# Designing a nanobody against Dermacoccus FeoA

The target is FeoA from Dermacoccus, a small component of a bacterial iron transport system. Its binding site combines a helical surface, an exposed strand and neighbouring loops. Nothing here is measured: structures and outcomes alike are computed predictions.

Target sequence: MIAASRDDANAPKVRPMTTLDLLRPGSHATVVGFDASRCADAVLCRLRELGFREGEQIEVVRRAPMGDPMVFRVCDYELCLRRRDAGAIRVDVL

Starting nanobody: DVQLQASGGGSVQAGGSLRLSCVASQNIFNNAIMGWYRQVPGSQRERVALIFNDAIAIAGSVEGRFTISRDNAKNSIYLQMNNLKPEDSAVYYCRADRDSEYWGQGTQVTVSS

Here is the predicted structure of the unmutated complex.
């Protein structure tokens, strides 16, 4: 009787499908990509230039009382984004 | 062909405030990253604050003290500098980056103890 460990080889390559706008203050995450359906390519290019590049680590610092805008820390910078822009940034939560 | 003119620098005692202005010769704020950099002699220019649409980036060393804003009708961006410290003394440059990179001539900020 041989246990089939191929079930583990079929284990989903699940990355939490979450975006930066869904995280709570105090969360830490890594940028893994962008949702091009949520933003024009020119906007995505600018977000990368502001510091949201794949592999960058982000801390969620706070949210305004109504939940928008949100404030993040990337490297030595504090960044303030509307939730709709943060929603275009895919992340892995740490 | 875009020219940026920075103004508002000067001398102030520690704890004081200054407001820098940068006027662009034409409306370039759509699709441009605008912002402020500063430089002390012997160092590279460092990024202080950037603005792109509603997105704002602020250097940690000035967070809570400096605020960037813009007025599209006047083709201007501003840097409000509060609670100034001697280490904030520098030449402040405004920058625009859209199709090309444009720099203003700089304005001196001097903070005395």
């Amino acid at each position: 009787m041989i246990a089939a460990s191929r079930d583990d080889a079929n284990a989903p390559k699940v990355r939490p499908m979450t975006t930066l706008d869904l995280l709570r203050p105090g969360s830490h995450a890594t940028v893994v990509g962008f949702d091009a359906s949520r933003c024009a390519d020119a906007v995505l290019c600018r977000l990368r230039e502001l510091g949201f590049r794949e592999g960058e680590q982000i801390e969620v610092v706070r949210r305004a009382p109504m939940g928008d805008p949100m404030v993040f820390r990337v490297c030595d910078y504090e960044l303030c984004l509307r939730r709709r822009d943060a929603g275009a940034i895919r992340v892995d939560v740490l | 062909d875009v020219q940026l003119q920075a103004s508002g620098g000067g001398s102030v005692q520690a704890g004081g405030s200054l407001r820098l202005s940068c006027v662009a010769s034409q409306n370039i704020f759509n699709n441009a990253i605008m912002g402020w950099y500063r430089q002390v002699p012997g160092s590279q220019r460092e990024r202080v604050a950037l603005i792109f649409n509603d997105a704002i980036a602020i250097a940690g060393s000035v967070e809570g003290r400096f605020t960037i804003s813009r007025d599209n009708a006047k083709n201007s961006i501003y840097l409000q500098m509060n609670n100034l410290k001697p280490e904030d003394s520098a030449v402040y440059y405004c920058r625009a980056d859209r199709d090309s990179e444009y720099w203003g001539q700089g304005t001196q900020v001097t903070v005395s103890s």

Residues are numbered sequentially along each chain, not by an antibody scheme. The target's helical surface includes V43, R46, E49 and L50, while its strand runs from Y77 to L81, flanked by D76 and R82. Each design is compared with the baseline, the best design so far, initially the starting nanobody.

## 1. I33→W/I56→L/I58→M

Binder I33, in CDR1, packs against target R46 and E49. In CDR2, I56 and I58 make backbone hydrogen bonds with target C80 and E78, respectively.

With these replacements, the predicted complex weakens sharply. No reliable pose emerges. Tryptophan may crowd the helix, or losing two strand-favoring isoleucines may loosen the backbone pairing.

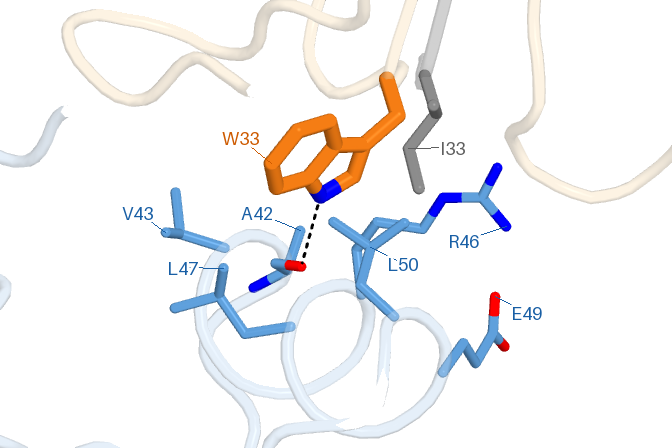
I33→W near target R46, E49 and L50, with the old side chain gray, the new one orange and target residues blue. The close-ups each come from a single predicted structure, whose polar contacts are dashed; the description keeps to bonds found in a majority of the models.

## 2. I33→V/I58→V

Both binder isoleucines shrink: I33 against target R46 and E49, and I58 opposite target E78.

The computed binding call is a large loss, with no dependable placement. Valine suits strands, so reduced packing seems likelier than poor backbone geometry, though either position could be responsible.

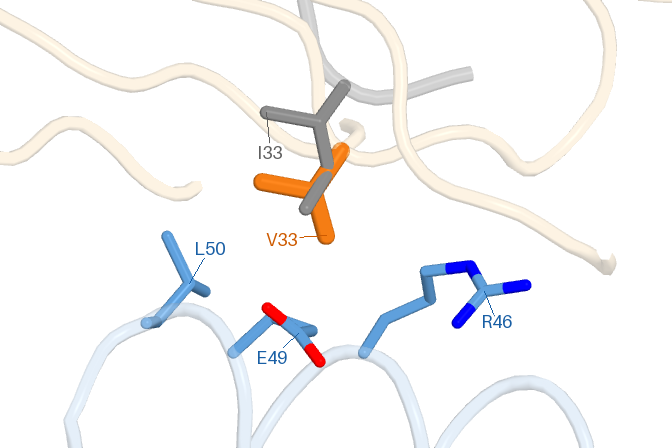
I33→V beside target R46, E49 and L50.

## 3. I33→L/A57→V

Binder I33 lies against target R46 and E49, while A57, in CDR2, rests on target L79.

Given this pair, the binder is expected to bind much worse. Its position becomes uncertain. Both replacements change branching next to the backbone, which might spoil a close fit.

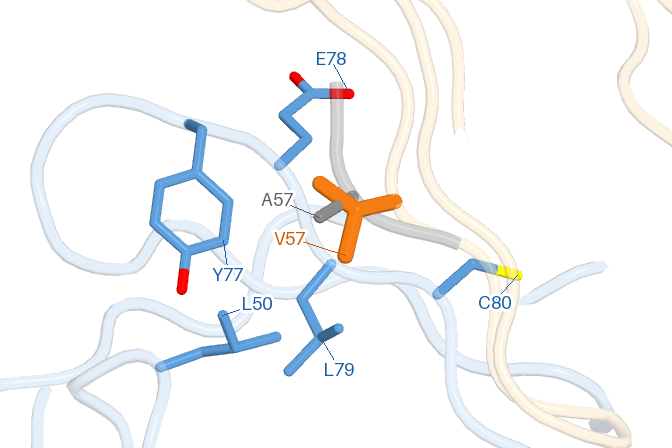
A57→V near target L50, Y77 and L79.

## 4. I33→L/R98→S

The replacement at binder I33, against target R46 and E49, now accompanies one at R98, a CDR3 residue grazing target R46.

This variant is predicted to engage the target more strongly, and it becomes the baseline. L33 keeps the old contacts and adds target L50, while S98 remains peripheral. Binder R47 gains a hydrogen bond to target E49's backbone, and binder D97 gains a backbone hydrogen bond with target R46.

Leucine may fit the helix better, and removing arginine may ease repulsion from target R46. The result also casts suspicion on V57 in design 3.

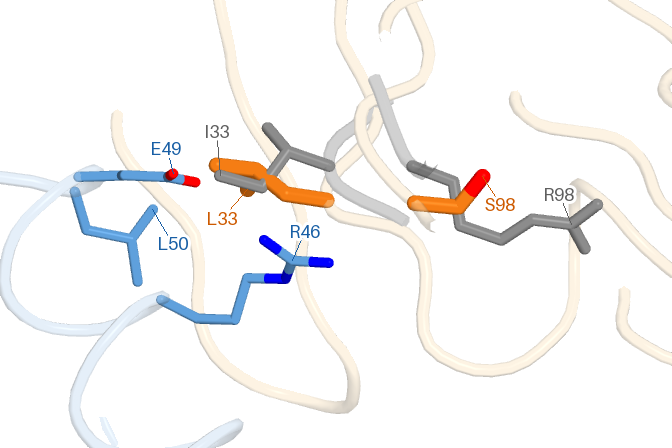
I33→L/R98→S beside target R46, E49 and L50.

## 5. D54→E/A59→L

In CDR2, binder D54 packs and forms a salt bridge with target R82, and A59 touches target Y77.

The pair is expected to improve binding, and both replacements carry forward. E54 bridges target R82 and R84, L59 packs on target Y77, and binder I58 adds packing against target E78. Glutamate's longer reach and leucine's larger nonpolar surface could both contribute.

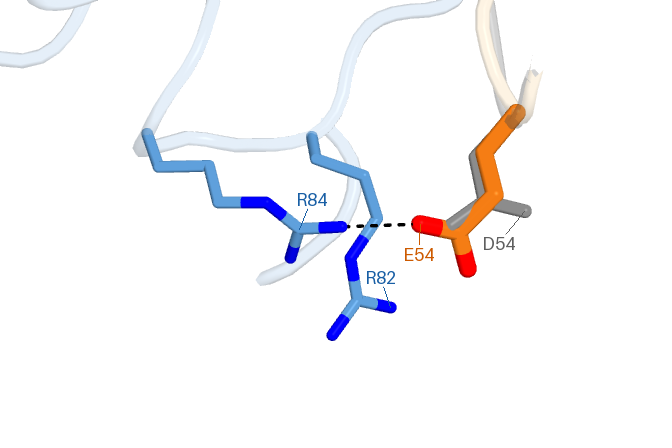
D54→E beside target R82 and R84.

## 6. I56→L/I58→N

Binder I56 pairs with the backbone of target C80. I58 pairs with target E78 and also packs against it.

Applied to the baseline, these replacements strongly disfavor predicted binding, leaving no trustworthy pose. Asparagine is polar and a poor strand former, so it may undermine both roles of I58, but L56 could also matter.

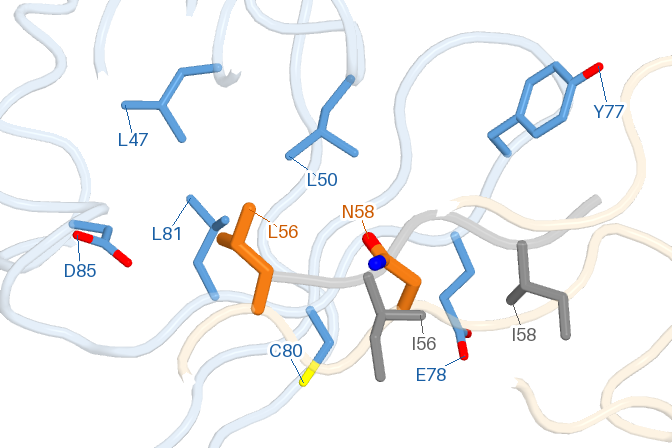
I56→L/I58→N laid onto the earlier design's pose, near target Y77, E78 and C80.

## 7. I56→R/D97→E

Binder I56 hydrogen-bonds to target C80 through its backbone. D97 makes a salt bridge and a backbone hydrogen bond with target R46, but sits near the like-charged target E49.

With these replacements, the modelled complex holds about as well as before, and the baseline stays. R56 keeps the backbone bond, suggesting some side-chain freedom here. E97 loses both links to target R46 and remains near E49, while binder L33 stops packing on R46. The contacts do not explain why this costs so little.

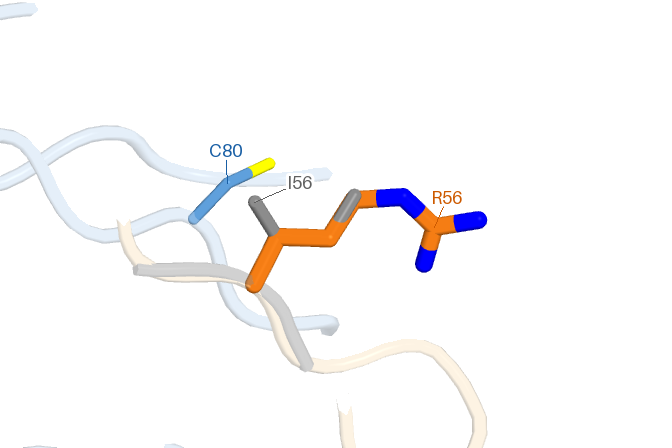
I56→R beside target C80.

## 8. L59→A/S98→K

Binder L59 packs on target Y77, and S98 only brushes target R46.

The predicted call is a large loss of binding. A59 still touches target Y77, but binder I58 no longer packs on target E78, and a new salt bridge from binder E63 to target R73 does not compensate. Alanine probably covers the tyrosine less well, while K98 restores positive charge near target R46.

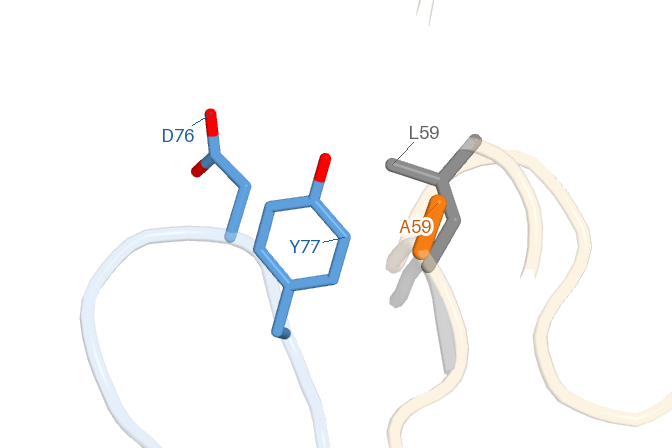
L59→A beside target D76 and Y77.

## 9. E54→Y/I58→K/L59→F

Binder E54 bridges target R82 and R84, I58 lies along target E78, and L59 meets target Y77.

With all three replaced, the binder is predicted to bind far worse. No convincing pose appears. Tyrosine cannot make the salt bridges, and the other replacements may disturb packing along the strand.

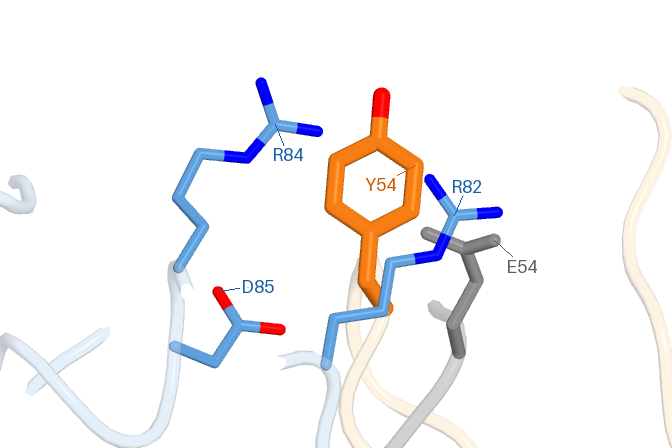
E54→Y near target R82, R84 and D85.

## 10. L50→E/F52→W

In CDR2, binder L50 packs on the target's own L50, and binder F52 on target V43 and R46.

This variant is predicted to engage about as strongly as the baseline, which is retained. W52 keeps both contacts, whereas E50 only skims target E49 and L50. Binder R47 gains a hydrogen bond to the backbone of target L50. That bond or the larger ring may offset the lost leucine packing.

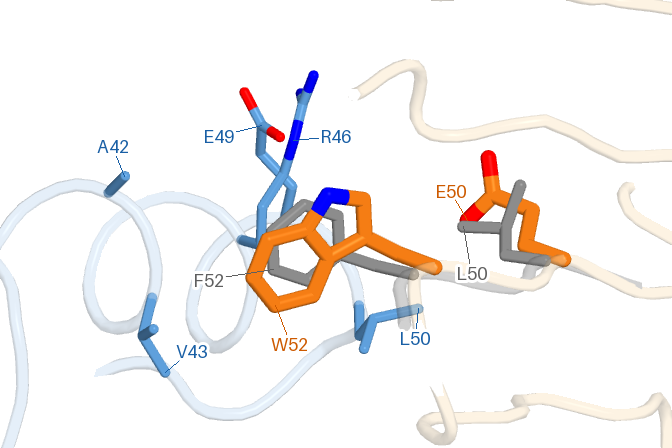
L50→E/F52→W near target V43, R46, E49 and L50.

## 11. E54→D/A57→R/D97→K

Binder E54 pairs with target R82 and R84, A57 touches target L79, and D97 pairs with target R46.

These replacements are expected to make binding much worse, and the pose is unresolved. D54 is compatible with the starting complex, so likelier causes are arginine in a nonpolar spot and lysine facing target R46.

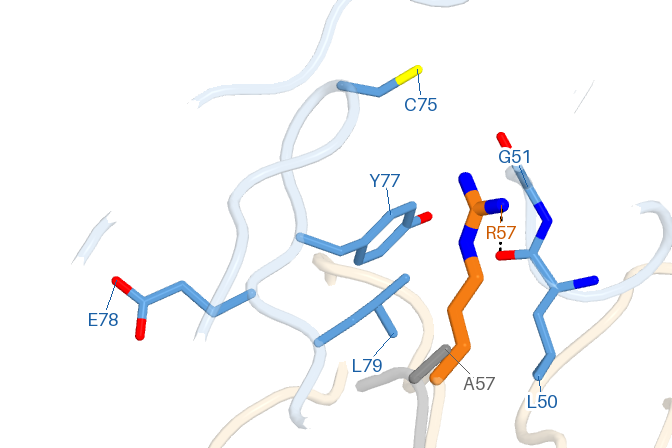
A57→R near target L50, Y77 and L79.

## 12. L59→F/S98→Y

Binder L59 rests on target Y77, while S98 makes marginal contact with target R46.

Applied to the baseline, this pair heavily disfavors computed binding, with no reliable pose. Either ring might be too bulky. F59 also appears in design 9, which is suggestive but does not isolate it.

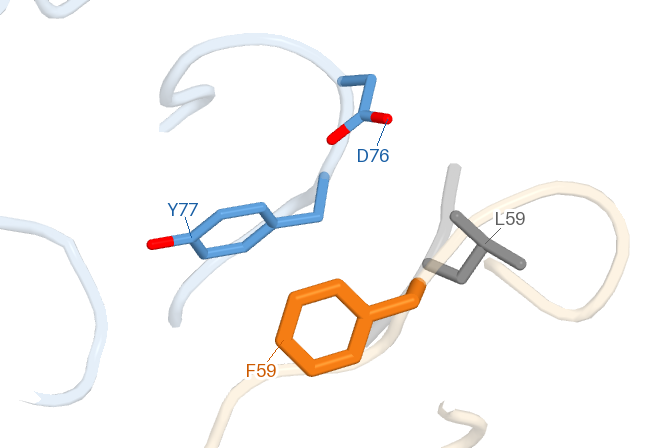
L59→F beside target D76 and Y77.

## 13. N31→D/L59→A

Binder N31, in CDR1, makes a backbone hydrogen bond with target R46, and L59 packs on target Y77.

Owing to these replacements, the predicted complex weakens greatly. Both contacts survive, but binder D97 loses its salt bridge to target R46. D31 might compete for that arginine, and alanine again offers the tyrosine less surface.

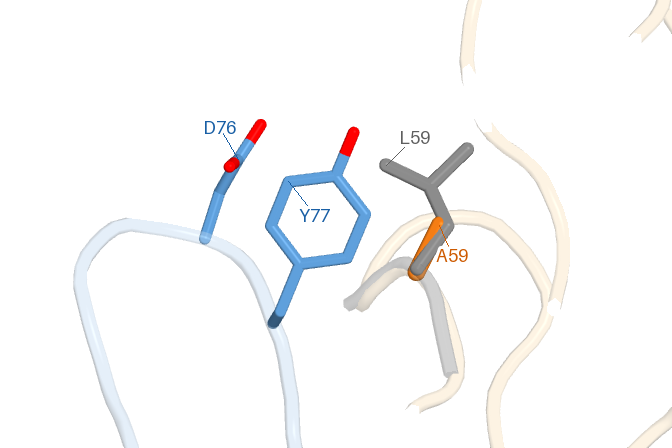
L59→A near target D76 and Y77.

## 14. F52→H/A55→T

Binder F52 covers target V43 and R46. A55, also in CDR2, lightly touches target L50, C80 and L81.

The modelled binding call is a large loss. H52 contacts target A42 and R46 but leaves V43, and T55 packs on target L81. Binder A57 loses target L79, and binder E54 loses its bridge to target R84. Histidine may be too small and polar for this patch, or threonine may displace the loop.

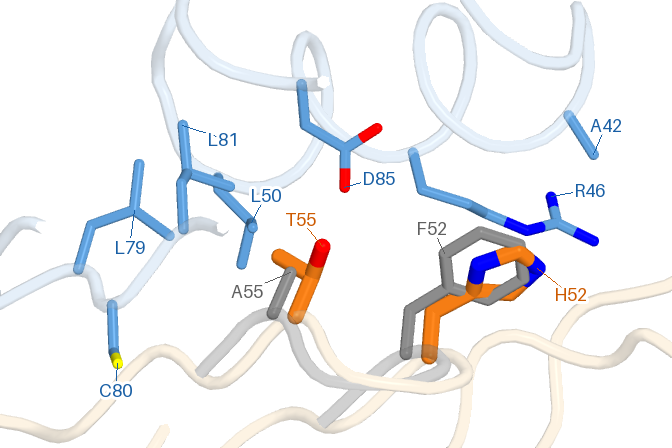
F52→H/A55→T near target A42, R46, L79 and L81.

## 15. N53→R/A57→L/S100→R

Binder N53 in CDR2 and S100 in CDR3 have no persistent target contacts, while A57 touches target L79.

Given these replacements, the binder is predicted to bind better, and this becomes the baseline. L57 packs on target F52, Y77 and L79, R53 reaches target V43, and R100 makes no lasting contact. Binder F52 adds target A42, although binder L33 loses target E49 and binder E54 loses target R84.

Leucine plausibly fills a hydrophobic recess that suits neither valine's early branching nor arginine's charge, but its contribution is not isolated.

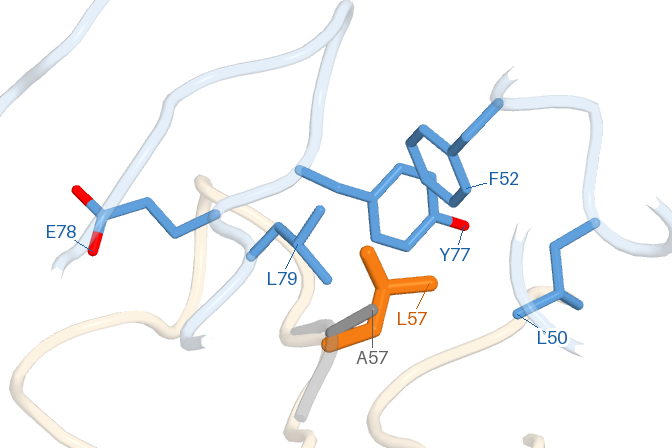
A57→L among target F52, Y77 and L79.

## 16. N30→S/L59→A

Binder N30, in CDR1, has no regular target contact, and L59 lies on target Y77.

This variant is predicted to engage far less strongly than the baseline. S30 stays uninvolved and A59 still touches target Y77. Binder E54 regains target R84, but backbone hydrogen bonds from binder N31 to target R46 and binder R47 to target Y77 disappear. Every return to A59 accompanies a large predicted loss, which points to leucine's importance, although another replacement is always present.

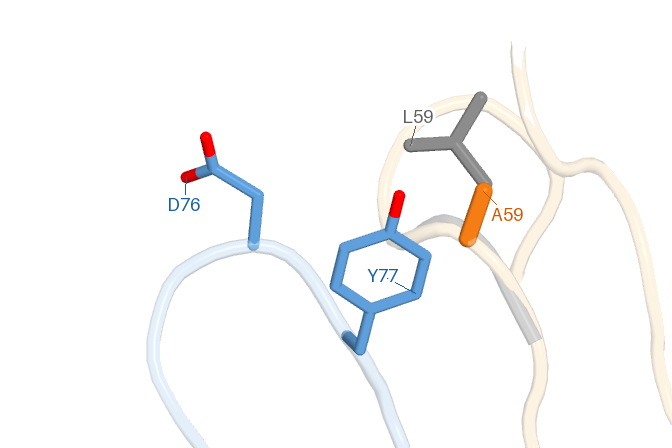
L59→A next to target D76 and Y77.

## What this target wants

The best overall is design 15, carrying I33→L/N53→R/D54→E/A57→L/A59→L/R98→S/S100→R. It has a confidently modelled interface and is predicted to bind far better than the starting nanobody.

Final sequence: DVQLQASGGGSVQAGGSLRLSCVASQNIFNNALMGWYRQVPGSQRERVALIFREAILILGSVEGRFTISRDNAKNSIYLQMNNLKPEDSAVYYCRADSDREYWGQGTQVTVSS

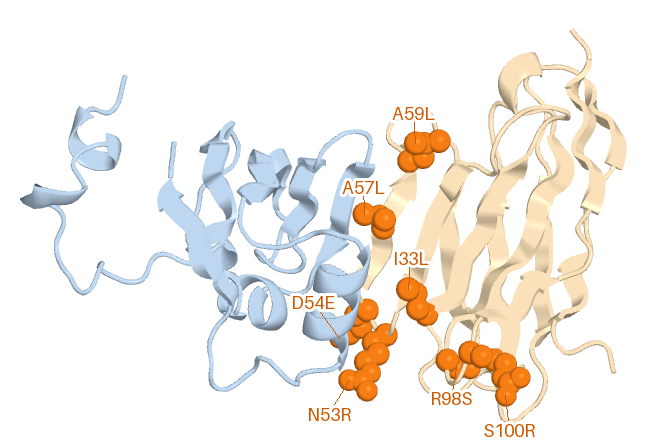
The final complex, with the target pale blue, the binder pale orange and side chains that differ from the start as orange spheres.

The predictions favor backbone pairing from binder positions 56, 58 and 60 to target C80, E78 and D76. Alongside it, they favor isoleucine at 58 and leucines at 57 and 59, covering the target's hydrophobic patch around Y77.

Against the target helix, the preferred binder has leucine at 33, a large aromatic at 52 and a small neutral residue at 98. Acidic residues at 54 and 97 complement target R82 and R46, although the latter bridge appears dispensable. Binder positions 50 and 56 show some tolerance.

The predictions discourage shrinking binder position 59 or making it aromatic, replacing I58, putting valine or arginine at 57 or histidine at 52, and adding positive charge at 97 or 98. Since replacements always come in groups, each of these preferences remains an inference.